# Antibody substitutions at an acidic surface of a Nocardia ADF-H domain protein

A methionine on a β-strand, followed directly by a pair of aspartates, marked this site on an ADF-H domain-containing protein from Nocardia. Around it lay arginine-bearing strands and acidic helices and loops. The binder was an antibody Fv. All structures and binding effects described here were predicted by computation, and none was measured.

Target sequence, possibly one domain of the protein: MHLSLDSAHGELDDFLADRVPNRYVRLRLRDEHTISPMDDGVAASFDDLLDDLPEAEACWVLVHFGYADSDGDRIIEPVILSWAPPAMRGSAGAQLVLGARDIALRLTEPVPQILLTRRMSHQDVAQFLRSRH

Starting design: VH: DVQLQESGPSLVKPSQTLSLTCSVTGDSVTNYSWSWIRKFPGNRLEYMGYVSVRGNTNYNPSLKSRISITRDTSKNQYYLDLNSVTTEDTATYYCANRNGNYWGQGTLVTVSA VL: DIVLTQSPATLSVTPGNSVSLSCRASQSIGNLLHWYQQKSHESPRLLIKFASRLESGIPSRFSGSGSGTDFTLSINSVETEDFGMYFCQQALRVLFTFGGGTKLEIK

The predicted pose of the binder on its target:
């Protein structure tokens, strides 16, 4: 079963075209069948992204994540950050995985998914991404 | 669609506190960071500050400790309090989400004796 | 603080002609500059994000260019509905700043 991204094509195309660190798109489940955009922008920091995670809704944050690899080379790669508020953790997991799959299919490139918690730091995400190399 | 509406007094006396409300409809106040911006006579815009989804605040240093931005999630509203106003605080006040996609219509507040 | 300097302060144009509005930042802000339009008795309206990204619903006669410190908003074939104030805004810092604005008026 696939969720519709018809209302987000513009934002996703812009995201793919603008590969600048901390460029992001926030997406949410609008109904049982549709993923739609909440907003997009460029965050000043990863901590600023965390400060804006919704308190009452699950969402996906698509971001060009910038970090230094183990050799010190700068990497920018797209990442899907899946978020659920603590009150929704038990109920949102399957929808987050399904939606991230459909977002990645729309992007037509491999994009890692990370289940985000408010306690994760930029370094935690960077270390996860380094471990995939 | 998200809609924002400012409300509050149009006239405030010097030394009093200016208190404004932004009512949000079409989405939850808990989903976005929210800003107050003002436009002075002469068309100069000033970004006053914002409150993040987590409740963290950042205020323009020019307003020092006179400014407070707060939320009431049960009413789906957020607020501006500006203490100890002078005639220099006469402006049109706007509420907006931080990314600037949604703005209220603005409310003119005049500070006069 | 990042200071944005807009020029000219006032620009008079006959409808149908094209114009360019300038915004200069006091330090490099990459592409983190937004443009707003504000007509009389209306709220600001976001036109362009990230120097060149047209906001949804904005007519294609609007375009933006530049990076670093020098930015331009262009309007091809100005229409009567385009008259009003135009502001640039930097988004590099957590506290945004605005330029002083350019008034676009009928010649």
């Amino acid at each position: 079963m696939h969720l519709s991204l018809d209302s987000a094509h513009g934002e996703l195309d812009d995201f793919l075209a603008d590969r600048v660190p901390n460029r992001y798109v926030r997406l949410r489940l609008r109904d049982e069948h549709t993923i739609s955009p909440m907003d997009d922008g460029v965050a000043a920091s990863f901590d600023d992204l965390l400060d804006d995670l919704p308190e009452a809704e699950a969402c996906w944050v698509l971001v060009h994540f910038g970090y230094a690899d183990s050799d010190g080379d700068r990497i920018i790669e797209p990442v899907i950050l899946s978020w659920a508020p603590p009150a929704m953790r038990g109920s949102a997991g399957a929808q987050l995985v399904l939606g991230a799959r459909d977002i990645a299919l729309r992007l037509t490139e491999p994009v890692p998914q990370i289940l985000l918690t408010r306690r994760m730091s930029h370094q935690d995400v960077a270390q996860f991404l380094r471990s995939r190399h | 669609d998200v809609q924002l509406q400012e409300s509050g007094p149009s006239l405030v006396k010097p030394s009093q506190t200016l208190s404004l409300t932004c009512s949000v409809t079409g989405d939850s106040v808990t989903n976005y960071s929210w800003s107050w911006i003002r436009k002075f006579p002469g068309n100069r815009l000033e970004y006053m500050g914002y409150v993040s989804v987590r409740g963290n605040t950042n205020y323009n240093p020019s307003l020092k400790s006179r400014i407070s931005i707060t939320r009431d999630t049960s009413k789906n509203q957020y607020y501006l309090d500006l203490n100890s106003v002078t005639t220099e605080d006469t402006a049109t006040y706007y509420c907006a989400n931080r990314n600037g996609n949604y703005w209220g219509q603005g409310t003119l507040v005049t500070v006069s004796a | 603080d990042i200071v944005l300097t807009q020029s000219p302060a006032t620009l008079s144009v006959t409808p149908g002609n094209s114009v360019s509005l300038s915004c200069r930042a006091s330090q490099s802000i990459g592409n983190l500059l937004h443009w707003y339009q504000q007509k009389s008795h209306e709220s600001p309206r976001l036109l362009i994000k990230f120097a060149s990204r047209l906001e949804s619903g904005i007519p294609s006669r609007f375009s933006g260019s530049g990076s670093g410190t020098d930015f331009t908003l262009s309007i091809n074939s100005v229409e009567t509905e385009d008259f009003g104030m135009y502001f640039c805004q930097q988004a590099l810092r957590v506290l945004f700043t605005f330029g002083g604005g350019t008034k676009l008026e009928i010649k």

Residues were numbered sequentially along each chain, without antibody-specific conventions. Each variant was made from, and compared with, the working design, meaning the best one so far.

## 1. Heavy-chain Y32G+S33Y

Heavy-chain Y32G+S33Y was predicted to be severely damaging. In CDR-H1, Y32 had hydrogen-bonded to the backbone of target M38 and rested against D39, while S33 had hydrogen-bonded to target D52. The variant could not be placed reliably. Removing one ring may have left a gap, and adding another may have crowded D52.

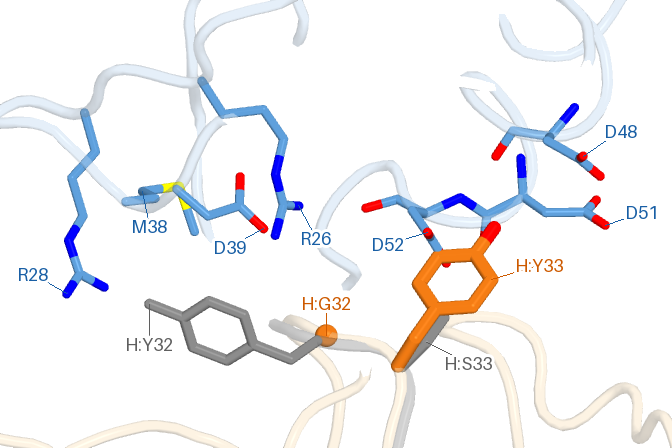
Heavy-chain Y32G+S33Y laid onto the earlier pose near target M38, D39 and D52, with old side chains gray, new ones orange and target residues blue. Dashes in these pictures mark polar contacts in a single prediction; the text follows the consensus of the predictions, so the two can differ.

## 2. Heavy-chain S52D+N56S

Heavy-chain S52D+N56S ranked far lower than the working design. In CDR-H2, S52 had only grazed target D51 and D52, and N56 had hydrogen-bonded to D51. No dependable binding arrangement emerged. The new aspartate was probably repelled by these helical carboxylates, and serine may have been too short to replace the asparagine.

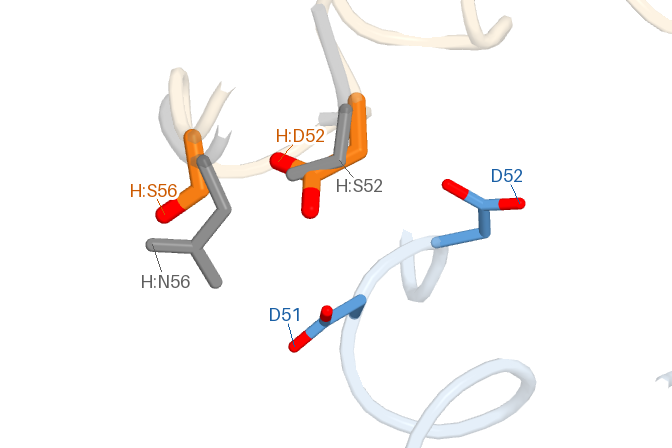
Heavy-chain S52D+N56S laid onto the earlier pose beside target D51 and D52.

## 3. Light-chain F50H+R53Q

Light-chain F50H+R53Q was predicted to weaken binding greatly. F50 of CDR-L2 had lain across target R23, G41 and V42, and R53 had formed a salt bridge with target D14. The variant's placement was uncertain. A smaller, more polar ring would be expected to cover that patch less well, but the lost charge could also have mattered.

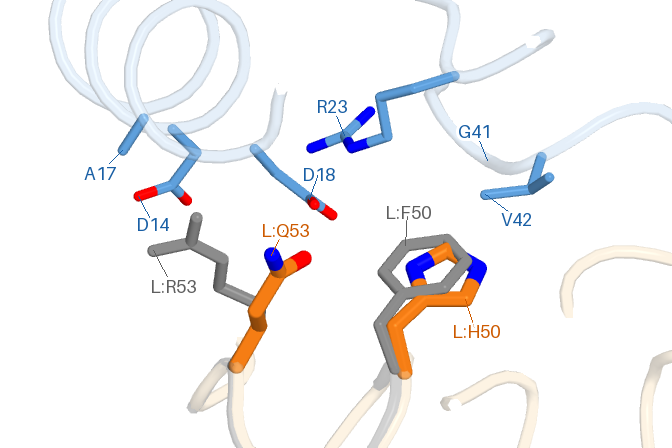
Light-chain F50H+R53Q laid onto the earlier pose near target D14, R23, G41 and V42.

## 4. Heavy-chain Y32V + light-chain F50E

Heavy-chain Y32V + light-chain F50E scored far below the working design. Each chain lost an aromatic contact, and no credible pose remained. Valine lacked the reach and hydroxyl that tyrosine had offered target M38. Glutamate, though potentially complementary to target R23, would have brought charge to nonpolar V42 and close to D18.

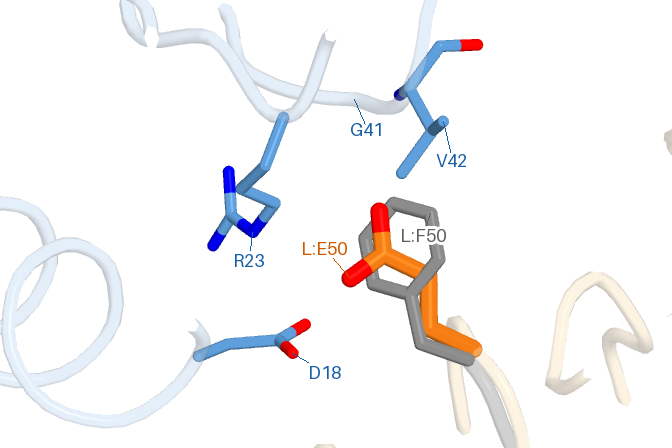
Light-chain F50E laid onto the earlier pose near target D18, R23, G41 and V42.

## 5. Heavy-chain N31W+S52R

Heavy-chain N31W+S52R was predicted to weaken binding. Tryptophan lay against target R28, M38 and E57 but lost the hydrogen bonds that position 31 had made to R26 and E57. Arginine formed salt bridges with target D48 and D52 and bonded to the D48 backbone.

The pose shifted, and heavy-chain R98 also paired with target D52. However, heavy-chain S33, N56 and N99 lost their hydrogen bonds to target D52, D51 and Y24, respectively. The new charge pairs apparently did not compensate for the disturbed network.

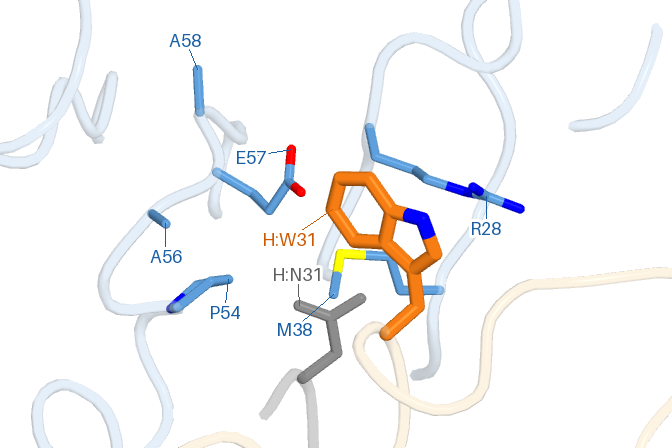
Heavy-chain N31W with target R28, M38 and E57.

## 6. Heavy-chain N99S + light-chain F50I

The combination heavy-chain N99S + light-chain F50I ranked much lower. In CDR-H3, serine kept the asparagine's hydrogen bonds to target Y24 and D39 but missed the D40 backbone. Isoleucine still touched target R23 but no longer G41 or V42. Although light-chain R53 gained a salt bridge with target D18, the smaller side chains seemingly left this strand less well covered.

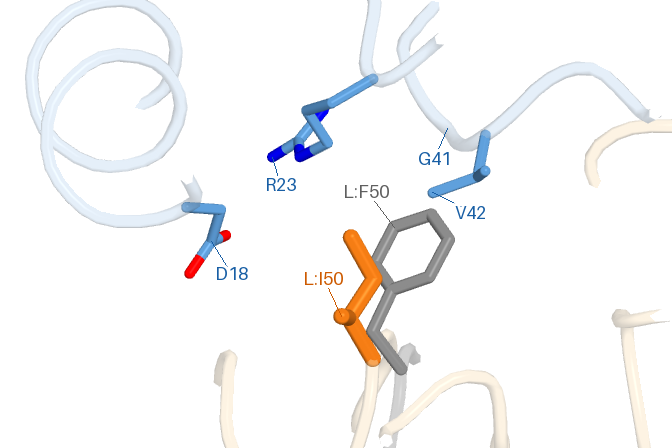
Light-chain F50I with target D18, R23, G41 and V42.

## 7. Heavy-chain S52N + light-chain F50L

For heavy-chain S52N + light-chain F50L, the predicted effect was strongly damaging, and the complex could not be modelled with confidence. Asparagine added bulk where serine had sat close to target D51 and D52. Leucine preserved hydrophobicity over target R23, G41 and V42, but may have been a poor substitute for a flat ring.

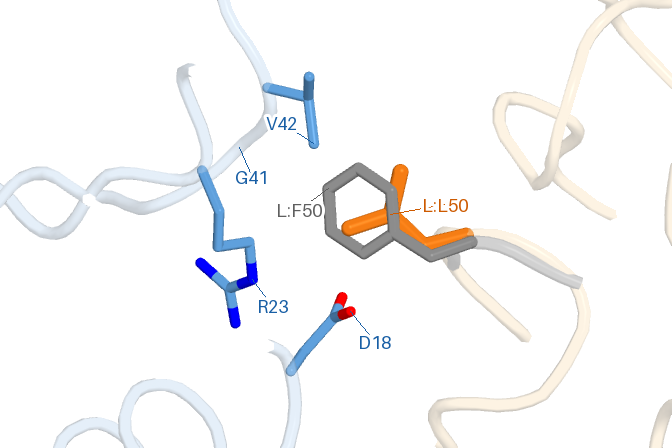
Light-chain F50L laid onto the earlier pose near target R23, G41 and V42.

## 8. Heavy-chain Y32M+V53I

Heavy-chain Y32M+V53I scored well below the working design, by a large margin. Methionine could not donate the hydrogen bond that tyrosine had made to target M38. V53 had touched target D52 and bonded backbone to backbone with D51, an approach that the larger isoleucine might have hindered. With no trustworthy pose, both explanations remained tentative.

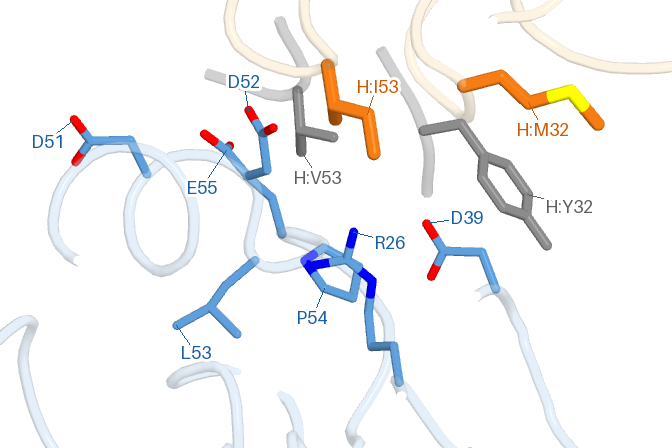
Heavy-chain Y32M+V53I with target D39, D51, D52 and P54.

## 9. Heavy-chain Y32F + light-chain K49I

Heavy-chain Y32F + light-chain K49I was predicted to weaken binding sharply and gave no convincing complex. Phenylalanine kept the ring but lacked the hydroxyl, the likely donor to the backbone of target M38. Isoleucine removed the framework lysine's salt bridge with target D40. Either polar loss could have been responsible.

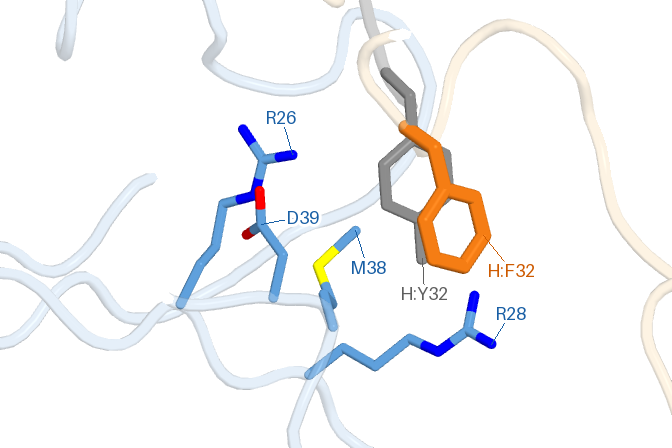
Heavy-chain Y32F with target R26, M38 and D39.

## 10. Heavy-chain R54I + light-chain F50L

With heavy-chain R54I + light-chain F50L, the design ranked far lower. R54 had made a backbone hydrogen bond with target D51 and lain against D51 and R118. Isoleucine removed the like charge beside R118, but also a positive charge in otherwise acidic surroundings. The pose was again unresolved, and the loss of the light-chain ring might alone have explained this.

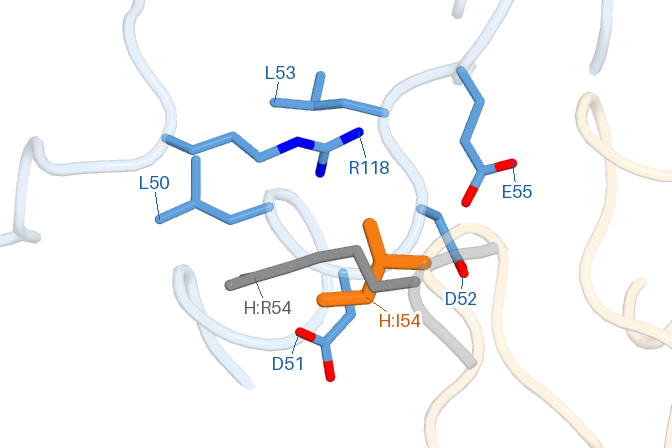
Heavy-chain R54I laid onto the earlier pose near target D51, E55 and R118.

## 11. Heavy-chain Y32D+N99S

Heavy-chain Y32D+N99S was predicted to be highly damaging. Both original residues had contacted target D39, and the variant found no reliable orientation. Aspartate would have faced that carboxylate with a like charge, while serine shortened the side chain that had reached target Y24, D39 and the D40 backbone.

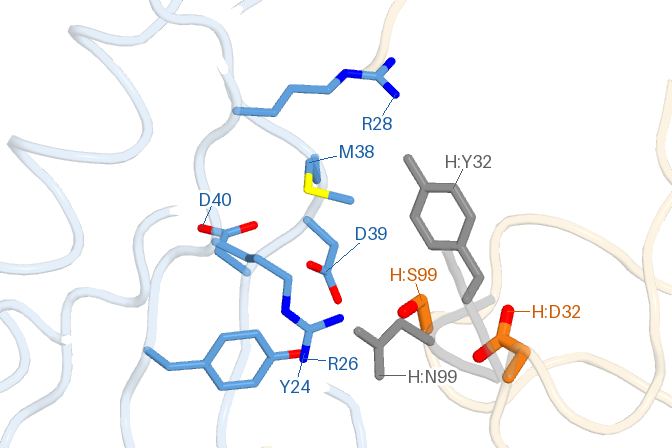
Heavy-chain Y32D+N99S with target Y24, M38, D39 and D40.

## 12. Heavy-chain T30V + light-chain L92V

Heavy-chain T30V + light-chain L92V scored below the working design. Threonine had simply touched target E55, whereas valine also reached A56 and bonded to E55 backbone to backbone. Heavy-chain N31 gained contact with target P54 and a hydrogen bond to the A56 backbone, but heavy-chain N56 lost its bond to target D51.

Neither leucine nor valine at light-chain position 92 contacted the target consistently. The lost bond or an indirect effect on CDR-L3 may have outweighed the gains, although the contacts did not settle this.

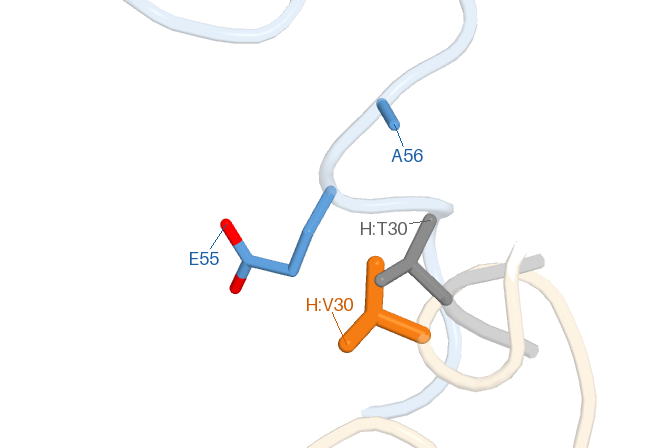
Heavy-chain T30V with target E55 and A56.

## 13. Heavy-chain Y32E+S52D

Heavy-chain Y32E+S52D was predicted to weaken binding drastically, and no well-defined complex was obtained. Glutamate replaced the ring beside target D39, and aspartate replaced the serine beside target D51 and D52. Both substitutions directed negative charge at acidic groups, making repulsion a plausible cause.

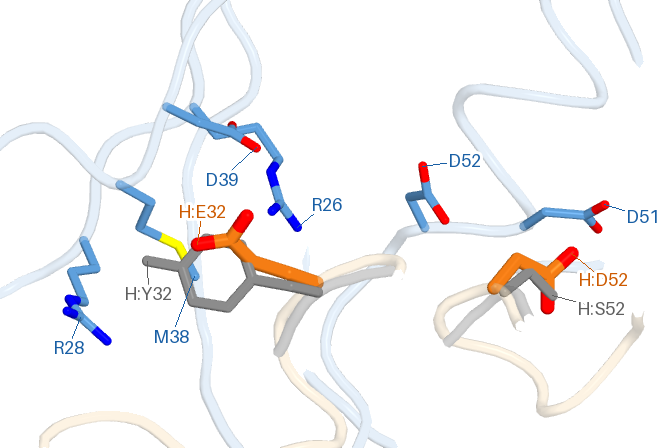
Heavy-chain Y32E+S52D laid onto the earlier pose near target M38, D39, D51 and D52.

## 14. Heavy-chain Y32N + light-chain L92F

The variant heavy-chain Y32N + light-chain L92F ranked much lower and could not be positioned with any certainty. Asparagine could donate a hydrogen bond but lacked the tyrosine's length and surface against target M38 and D39. Because L92 had made no persistent target contact, suspicion fell mainly on Y32N, though phenylalanine could have distorted CDR-L3.

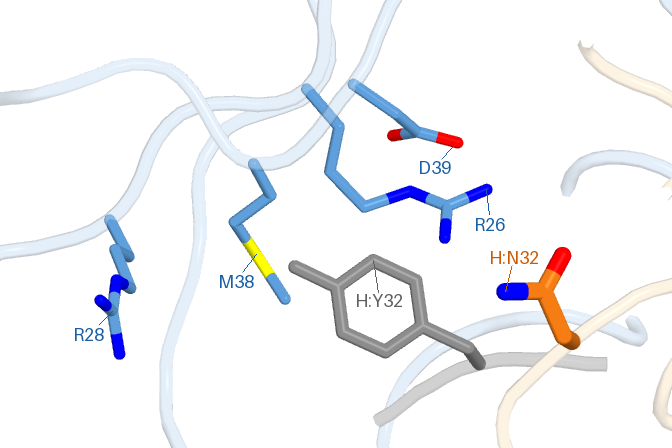
Heavy-chain Y32N with target R26, M38 and D39.

## 15. Heavy-chain T30S+S33A

Heavy-chain T30S+S33A was predicted to be advantageous and became the working design. Serine at position 30 kept the contact with target E55 and added a hydrogen bond between their backbones. Heavy-chain N31 now touched target P54 and bonded to the A56 backbone. Alanine gave up the hydrogen bond to target D52 and only brushed that residue.

The smaller side chains may have let CDR-H1 settle against the target loop. Similar loop contacts had appeared in the lower-ranking variant 12, however, so they did not alone account for the gain.

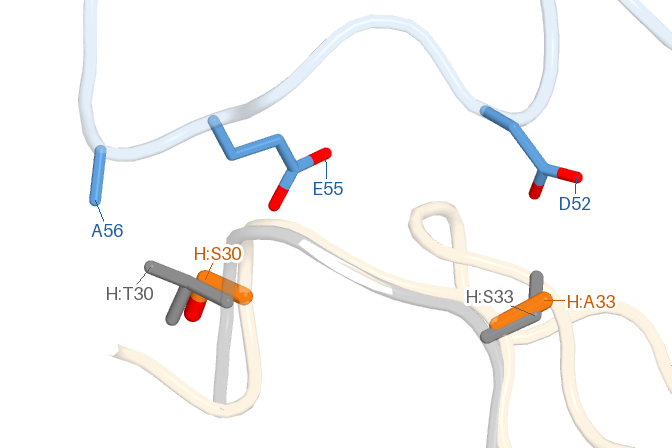
Heavy-chain T30S+S33A with target D52, E55 and A56.

## 16. Heavy-chain S30T + light-chain L32Y

Heavy-chain S30T + light-chain L32Y was predicted to be tolerated, ranking about level with the working design, and was not carried forward. Threonine preserved the backbone bond and contact with target E55, so neither required serine. In CDR-L1, tyrosine kept the leucine's contact with target V42 and added a hydrogen bond to D18.

Heavy-chain Y32 and N99 gained packing against target M38 and D39, respectively, and heavy-chain R98 paired with target D52. Light-chain F50 lost contact with target V42, which perhaps offset these gains.

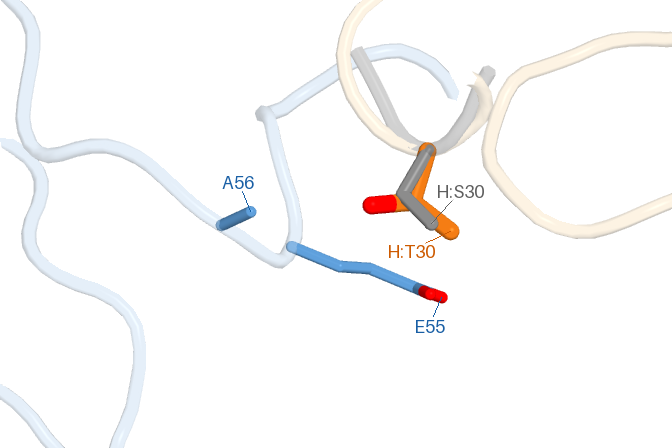
Heavy-chain S30T with target E55 and A56.

## 17. Heavy-chain S30L + light-chain R53T

Heavy-chain S30L + light-chain R53T was predicted to strengthen binding and replaced the working design. Leucine maintained the backbone bond and contact with target E55. In the preceding design, light-chain R53 had formed salt bridges with target D14 and D40 but lain near the like charge of R23. Threonine kept only a contact with D14.

Heavy-chain V53 regained its backbone bond to target D51, and heavy-chain R54 returned to the side of target R118, despite their like charges. Relief of repulsion at R23 or better nonpolar packing along E55 might have helped, but the substitutions were not tested separately.

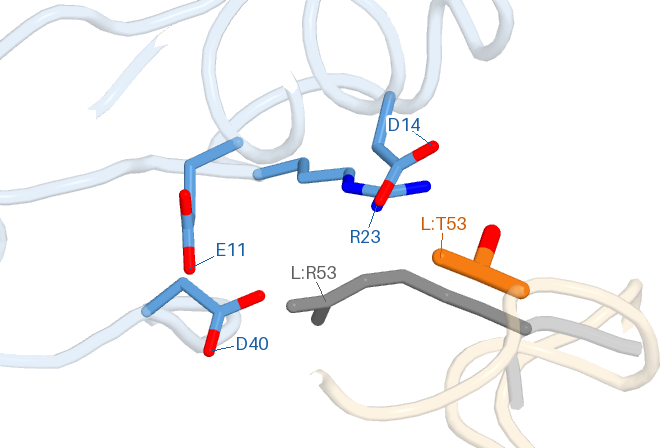
Light-chain R53T with target E11, D14, R23 and D40.

## The resulting design

The best design overall was variant 17, carrying heavy-chain T30L+S33A and light-chain R53T relative to the start. It ranked far higher than the starting design, and its interface was predicted with confidence.

Final sequence: VH: DVQLQESGPSLVKPSQTLSLTCSVTGDSVLNYAWSWIRKFPGNRLEYMGYVSVRGNTNYNPSLKSRISITRDTSKNQYYLDLNSVTTEDTATYYCANRNGNYWGQGTLVTVSA VL: DIVLTQSPATLSVTPGNSVSLSCRASQSIGNLLHWYQQKSHESPRLLIKFASTLESGIPSRFSGSGSGTDFTLSINSVETEDFGMYFCQQALRVLFTFGGGTKLEIK

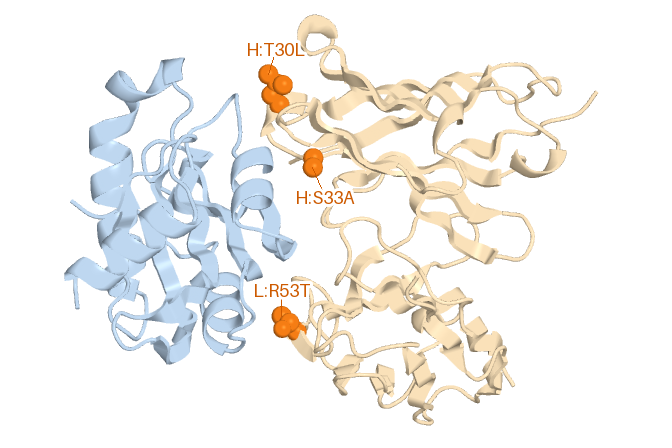
The final complex, with the target pale blue, the binder pale orange and side chains that differ from the start shown as orange spheres.

## What the predictions favored

The predictions favored aromatic cover of the target strand from M38 to V42, with heavy-chain Y32 against M38 and D39 and light-chain F50 across R23, G41 and V42. Every variant replacing either ring ranked far lower, although each carried a second substitution. The best design also retained heavy-chain N99, a neutral hydrogen-bonding partner for target Y24, D39 and D40, and light-chain K49, a positive partner for D40.

At target D51 and D52, the favored arrangement had a small serine at heavy-chain position 52, backbone bonds from heavy-chain V53 and R54, and an amide from heavy-chain N56. Alanine sufficed at heavy-chain position 33. Along the target loop from P54 to E57, heavy-chain N31 supplied hydrogen bonds, while heavy-chain position 30 bonded through its backbone and accepted varied side chains, with leucine in the best design. Neutral threonine suited light-chain position 53, near target D14 and R23.

The predictions argued against replacing the aromatic anchors, enlarging heavy-chain position 52, or placing carboxylates beside target D39, D51 and D52. They did not reward salt bridges or hydrogen bonds for their own sake, since each step forward gave up such an interaction while leaving the anchors in place.